# Nanobody swaps against a Pontibacter DUF4265 protein

The target is a DUF4265 domain-containing protein from Pontibacter: MKKIIFKFWNDILDEDYVERVWAEPIDEEKGHYKIDNIPYFVTSYSDGDVVRVENEFEELVVKELIKPSGNTTINIIFFECANKQGVLDKLTSFGCEYEGMENFITGYYSVNVPEAVDYKPIYKLLNELELAEQLSFREA

The starting nanobody, numbered sequentially along its chain: QVQLVESGGGLVQAGGSLRLSCAASGSLTGIFSEGWYRQAPGKQRELVAAIFSSGIIKYADSVKGRFTLSRDNAKNTVYLQMNSLKPEDTAVYYCNVIGSSLYWGQGTQVTVSS

Predicted complex (target, then binder):
């Protein structure tokens, strides 16, 4: 298991915006790694995706998607009024997995919806809660 | 490349006002949230105010009624109007966007003297 890095250059700060994820090596000679956690911020990538990386200054930097997993990533911000744990438990009952970052952005969660899980009831639940102003969500 | 350019910080007396601006340059797509965080010395970075793709605007309890977040869609700019400033508002204020990735501005210092 190794860390791989999503990088985006910021011309104002002369530095990269960086997100690190765990990944399993699939073919190190080709630079192919399978993502093994749920991305928090980067869009268009999900847990289980196979990506190609390149070594840049001893960091494994993601360059392209090789094989999509078929999983969907949802980002959620829970507001103070929400029954956060109740919603998370219901998502788990549908077959989803989730990761949260309470120390960095309070109430921010990334949810993995496996390919085999029916997305429609998940969307219906989240959309109803968003209309009730209990959370905001997006498909990443 | 996405760049967030902050302006409007400075030194002000307690009870005064400042207006922070965050202009986004580059292609900013898929915006989930836009807003302001702040960090005082020795403290964790905390949310001040944010607007979400749902249209909901959230404020920290400590700033409700004093700070107003607004957006100028034509200029792709987010504003934080800070009224009735207090010494405890002293911090570096960071523009933040959650879009196709996580973006931060460089930070602008706000210092409120008593």

However plausible, the structures and binding effects here are predictions, not measurements.

## Step 1: F32K+G99I+S100G+S101N

Binder F32 rests against target N75, Y108 and S136 through R138. In CDR3, G99 and S100 make backbone hydrogen bonds to target R138 and T43, and S101 touches F8. In your view, do these swaps make the binder stick better?

No, predicted binding is far worse, and the starting design remains the incumbent. No reliable pose emerges. Burying a charged lysine may be costly, but the four swaps cannot be separated.

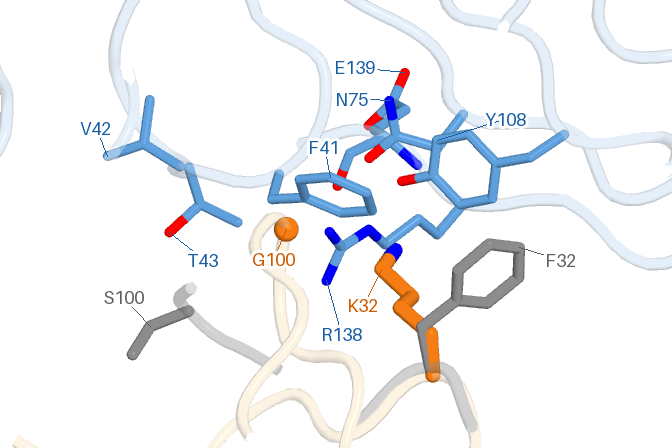
F32K and S100G overlaid on the earlier pose near target T43, Y108 and R138, with old side chains gray, new ones orange and target residues blue. Here and below, any dashes link polar atoms that lie close in one sampled model; the text follows the consensus of the predictions, so the two can differ.

## Step 2: F32I+I56V

Binder F32 spans its five target neighbours, while I56 in CDR2 touches target F79 and E133. Does this pair damage binding?

It does; predicted binding suffers, and the incumbent stays. V56 keeps both partners. I32 reaches target I76 and I77 but loses Y108, S136 and R138, suggesting that it cannot replace the ring's broad face.

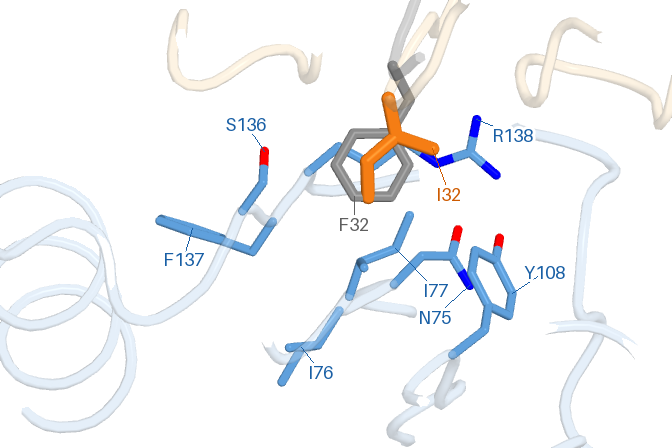
F32I beside target I77, Y108 and R138.

## Step 3: K58Q+G99W

Binder K58 in CDR2 lies against target F79, and G99's backbone bonds to R138. Could you check whether these swaps give the target a stronger partner?

No, a computationally equivalent one, so neither is kept. Both contacts survive, though binder G30 loses its bond to R138. Tryptophan adds no contact, probably because position 99 works through its backbone.

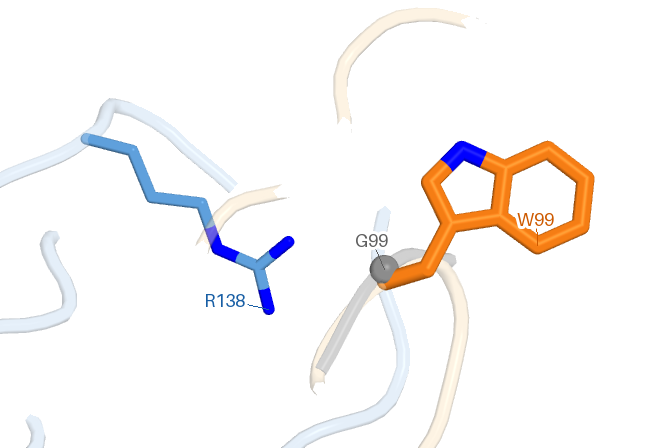
G99W beside target R138.

## Step 4: G30D+S101N

Binder G30 in CDR1 bonds to target R138 through its backbone, and S101 touches F8. Does this pair improve binding?

No, it is predicted to be roughly neutral and is dropped. D30 keeps the backbone bond without forming a salt bridge, and N101 only grazes target F8 and F41.

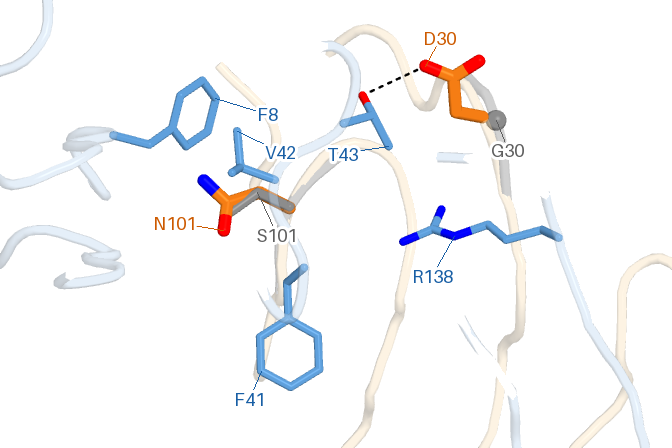
S101N and G30D near target F8, F41 and R138.

## Step 5: K58R+S100N

Binder K58 touches target F79, and S100 pairs backbones with T43. Up, down or flat: where does binding go?

Up, in the prediction, making this the incumbent. Both contacts persist, while binder L102 loses target F104. Arginine's flat end may suit F79's ring, but the contacts do not explain the gain.

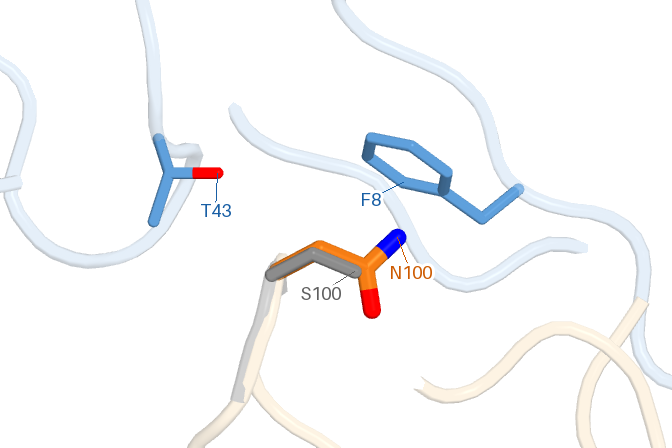
S100N beside target F8 and T43.

## Step 6: F32M+I56T

Binder F32 now also touches target I77, and I56 meets F79 and E133. Would you expect these swaps to make the binder stick better?

No, modelled binding worsens, and both are discarded. M32 gains target I76 but loses S136, T56 loses E133, and binder N100 gives up its backbone bond to T43. Flexible methionine and polar threonine may both fit less snugly.

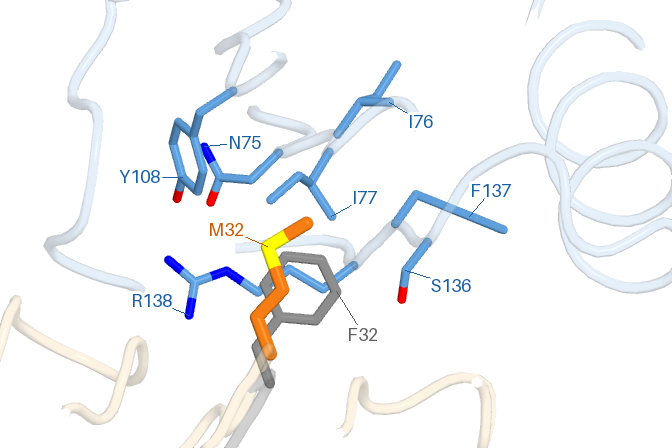
F32M among target I76, Y108 and S136.

## Step 7: S33F+G99S

Binder S33 in CDR1 brushes target I77, and G99's backbone holds R138. Is this pair harmful to binding?

It is; computed binding suffers, and the incumbent stands. F33 presses against I77 and S99 keeps the bond, so the contacts show no cause. Because position 99 accepted tryptophan, crowding by F33 is a reasonable suspicion.

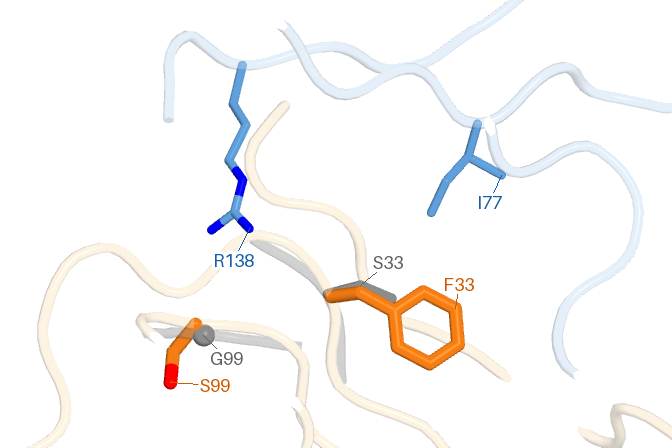
G99S and S33F beside target R138 and I77.

## Step 8: I98V+S101G

In the binder's CDR3, I98 touches target F41 and Y108, and S101 touches F8. Does the target get a stronger partner from these swaps?

Yes, a stronger one by prediction, and it becomes the incumbent. V98 contacts target I105 instead, and G101 pairs backbones with F41. Binder framework Y37 gains a hydrogen bond to target T106's backbone, while N100 rearranges its bonding to T43. Smaller side chains may let the loop settle closer.

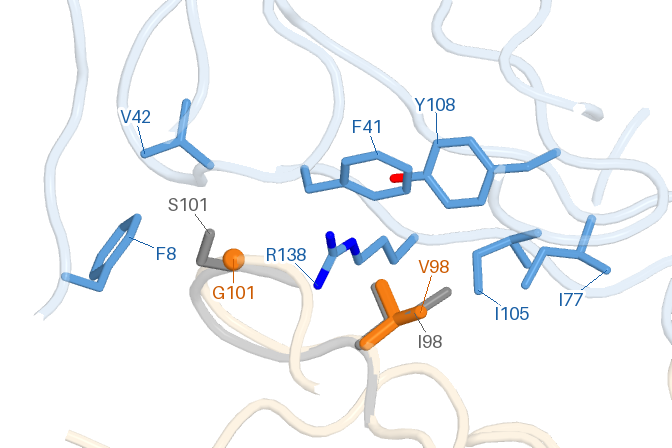
I98V and S101G near target F41, I105 and Y108.

## Step 9: G30E+I56L

Binder G30 now just skims target R138, while I56 touches F79 and E133. Does this pair improve binding?

No, the modelled effect is about neutral, so the incumbent stays. L56 keeps both partners, and E30 bonds to target T43 and R138. Those new bonds may merely repay the cost of displacing water.

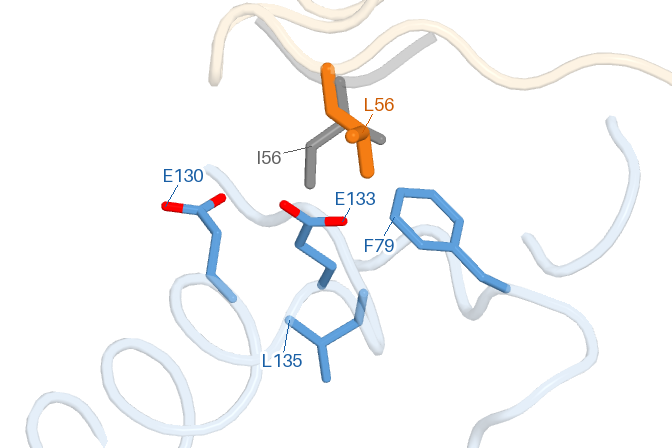
I56L beside target F79 and E133.

## Step 10: S53V+V98Y

Binder S53 in CDR2 grazes target S136, and V98 sits against I105. Does binding go up, down or stay flat?

Far down, as predicted, and neither swap is kept. V53 makes only glancing contact. Y98 still touches I105, but binder Y37 loses target I105 and T106, and N100 loses its bond to T43's backbone. The bulky tyrosine may wedge the surfaces apart.

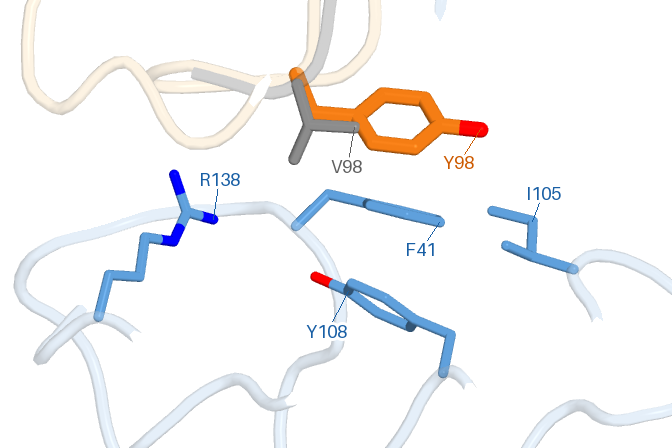
V98Y among target F41, I105 and Y108.

## Step 11: S54G+N100G

Binder S54 in CDR2 touches target E130, and N100 hydrogen-bonds to T43. What is your view: does the binder stick better with two glycines?

No, predicted binding is worse, leaving the incumbent in place. G54 has no stable partner, G100 only brushes the target, and binder G101 loses its bond to F41. Removing these side chains probably loosens both loops.

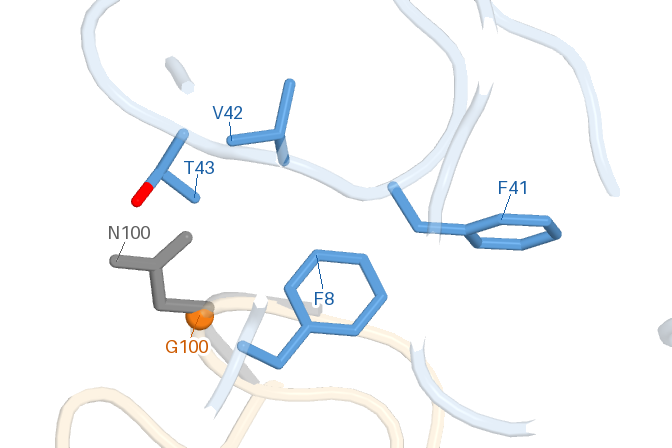
N100G near target F41 and T43.

## Step 12: F52L+N100Q

Binder F52 in CDR2 covers target I77, F79 and S136, and N100 bonds to T43. Do these swaps damage binding?

They don't; computed binding is stable, though neither is adopted. L52 keeps all three partners, while Q100 loses the T43 bonds. New hydrogen bonds from binder S54 to target S136 and binder R58 to target T106 may compensate.

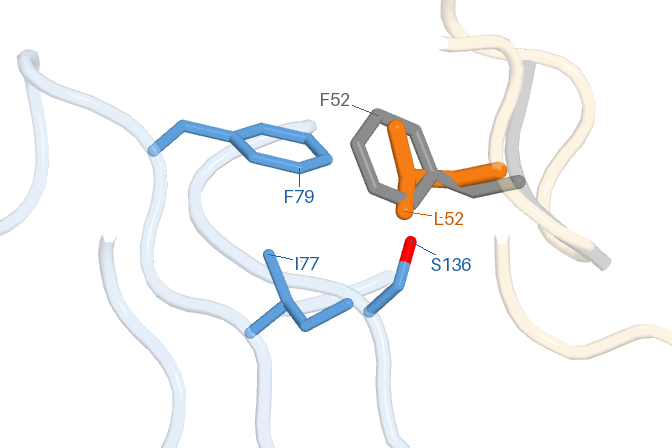
F52L beside target I77, F79 and S136.

## Step 13: E34M+F52Y+G99D+Y103F

Binder E34 in CDR1 has no lasting target contact, and F52 covers target I77, F79 and S136. G99 bonds to R138, and Y103 in CDR3 meets Y17. Could you check whether this makes a stronger partner?

Yes, a stronger one in the model, and all four swaps enter the incumbent. Y52 and D99 keep their contacts, F103 adds target F8, and M34 remains uninvolved. Binder S53 and S54 gain bonds to target S136, and binder Q1 to D11, although N100 and G101 lose bonds. Aspartate may complement R138's charge, but no swap can be credited alone.

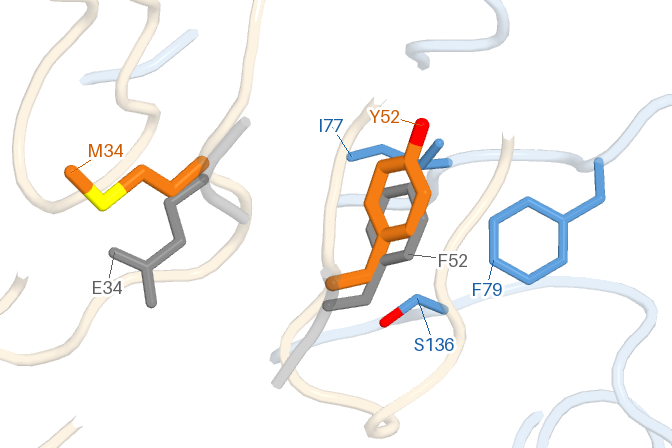
F52Y and E34M, with target I77, F79 and S136.

## Step 14: G30Y+L102F

Binder G30 skims target R138, and L102 in CDR3 nestles against F41, F104 and I105. Do two new rings improve binding?

No, they make predicted binding far worse and are dropped. Y30 engages R138 and F102 adds target Y17, but binder Y37 loses I105 and T106, and Q1 loses its D11 bond. The added bulk probably disturbs the framework's seating.

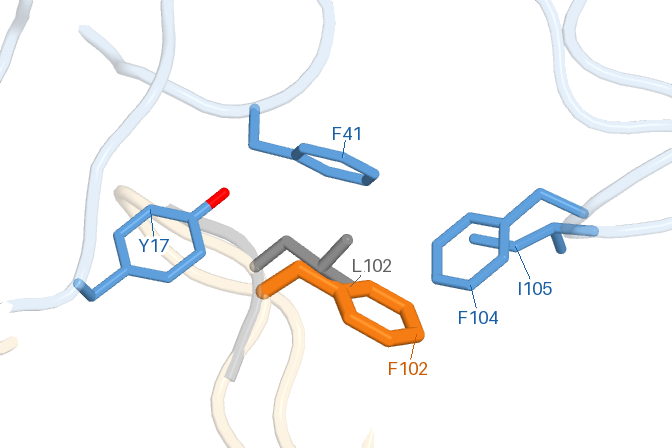
L102F among target Y17, F41, F104 and I105.

## Step 15: F32W+R58L

Binder F32 touches target N75 through I77, Y108 and S136 through R138, while R58 lies on F79. Is binding up, down or flat?

Sharply down in the prediction, so the incumbent holds. Both positions keep their partners, and W32 even bonds to S136. However, binder framework Y37 and L47 lose target T106, perhaps because the larger ring props the binder away.

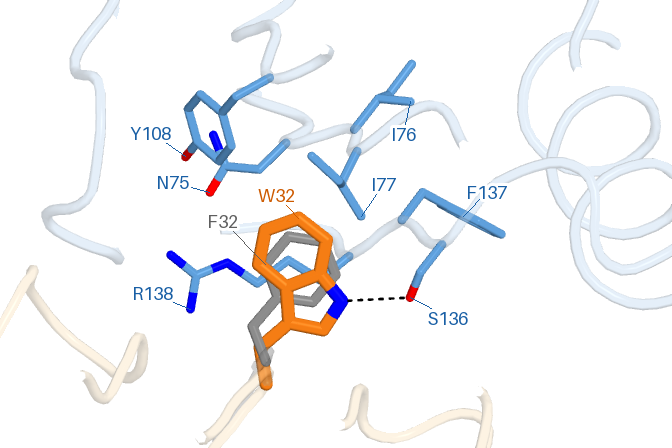
F32W among target I77, Y108 and S136.

## Step 16: D99Y+L102W

Binder D99's backbone bonds to target R138, and L102 touches F41, F104 and I105. Would you say these swaps make the binder stick better?

No, modelled binding is much worse, and they are discarded. Y99 adds target I12, and W102 trades F104 for Y108. The binder shifts, detaching its Q1 and V2 from target W9. Since position 99 tolerated tryptophan earlier, bulk at 102 seems the likelier cause.

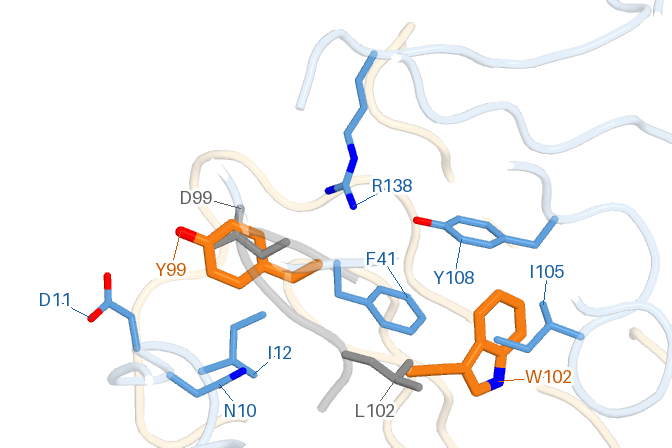
L102W and D99Y near target I12, F41, Y108 and R138.

## Step 17: F32V+F103Y

Binder F32 fills its site between target N75, Y108 and R138, and F103 touches F8 and Y17. Does this pair damage binding?

It does; predicted binding suffers badly, and the incumbent stays. V32 retains only target I77 and R138, Y103 hardly reaches its partners, and binder Q1, V2 and Q3 lose contacts. Earlier incumbents carried Y103, so an underfilled site at 32 is the stronger suspect.

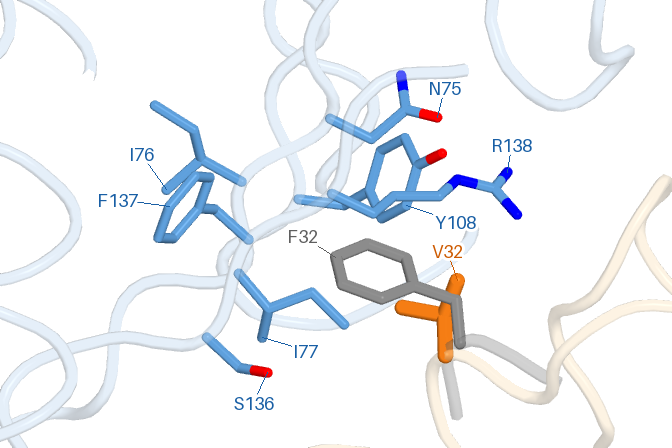
F32V among target I77, Y108 and R138.

## What does this target want?

The best design comes from step 13. It carries E34M+F52Y+K58R+I98V+G99D+S100N+S101G+Y103F and is predicted to bind far better than the start: QVQLVESGGGLVQAGGSLRLSCAASGSLTGIFSMGWYRQAPGKQRELVAAIYSSGIIRYADSVKGRFTLSRDNAKNTVYLQMNSLKPEDTAVYYCNVVDNGLFWGQGTQVTVSS

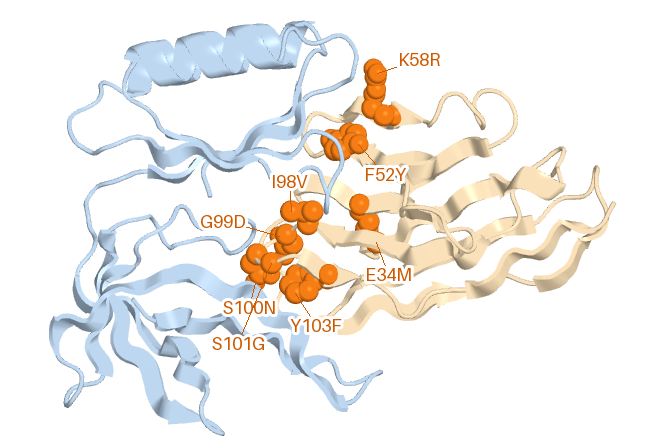
The final complex, with the target pale blue, the binder pale orange and changed side chains as orange spheres.

The predictions favor phenylalanine at binder position 32, between target N75, Y108 and R138. Every variant replacing it fares worse, although each includes other swaps.

In CDR2, they favor tyrosine, phenylalanine or leucine at 52 and isoleucine or leucine at 56, covering target F79. R58 lies alongside, with serines at 53 and 54 bonding to target S136.

In CDR3, they favor compact V98 and G101, a polar side chain at 100, and L102 and F103 against the target's hydrophobic F8, Y17, F41, F104 and I105. Position 99 tolerates varied side chains while its backbone bonds to target R138.

They disfavor new rings at binder 30, 33, 98 and 102, and glycine at 54 and 100, all judged in combination. Extra local contacts do not appear to compensate for unseating the framework, particularly binder Y37 at target I105 and T106, or the binder's N-terminus at target W9 and D11.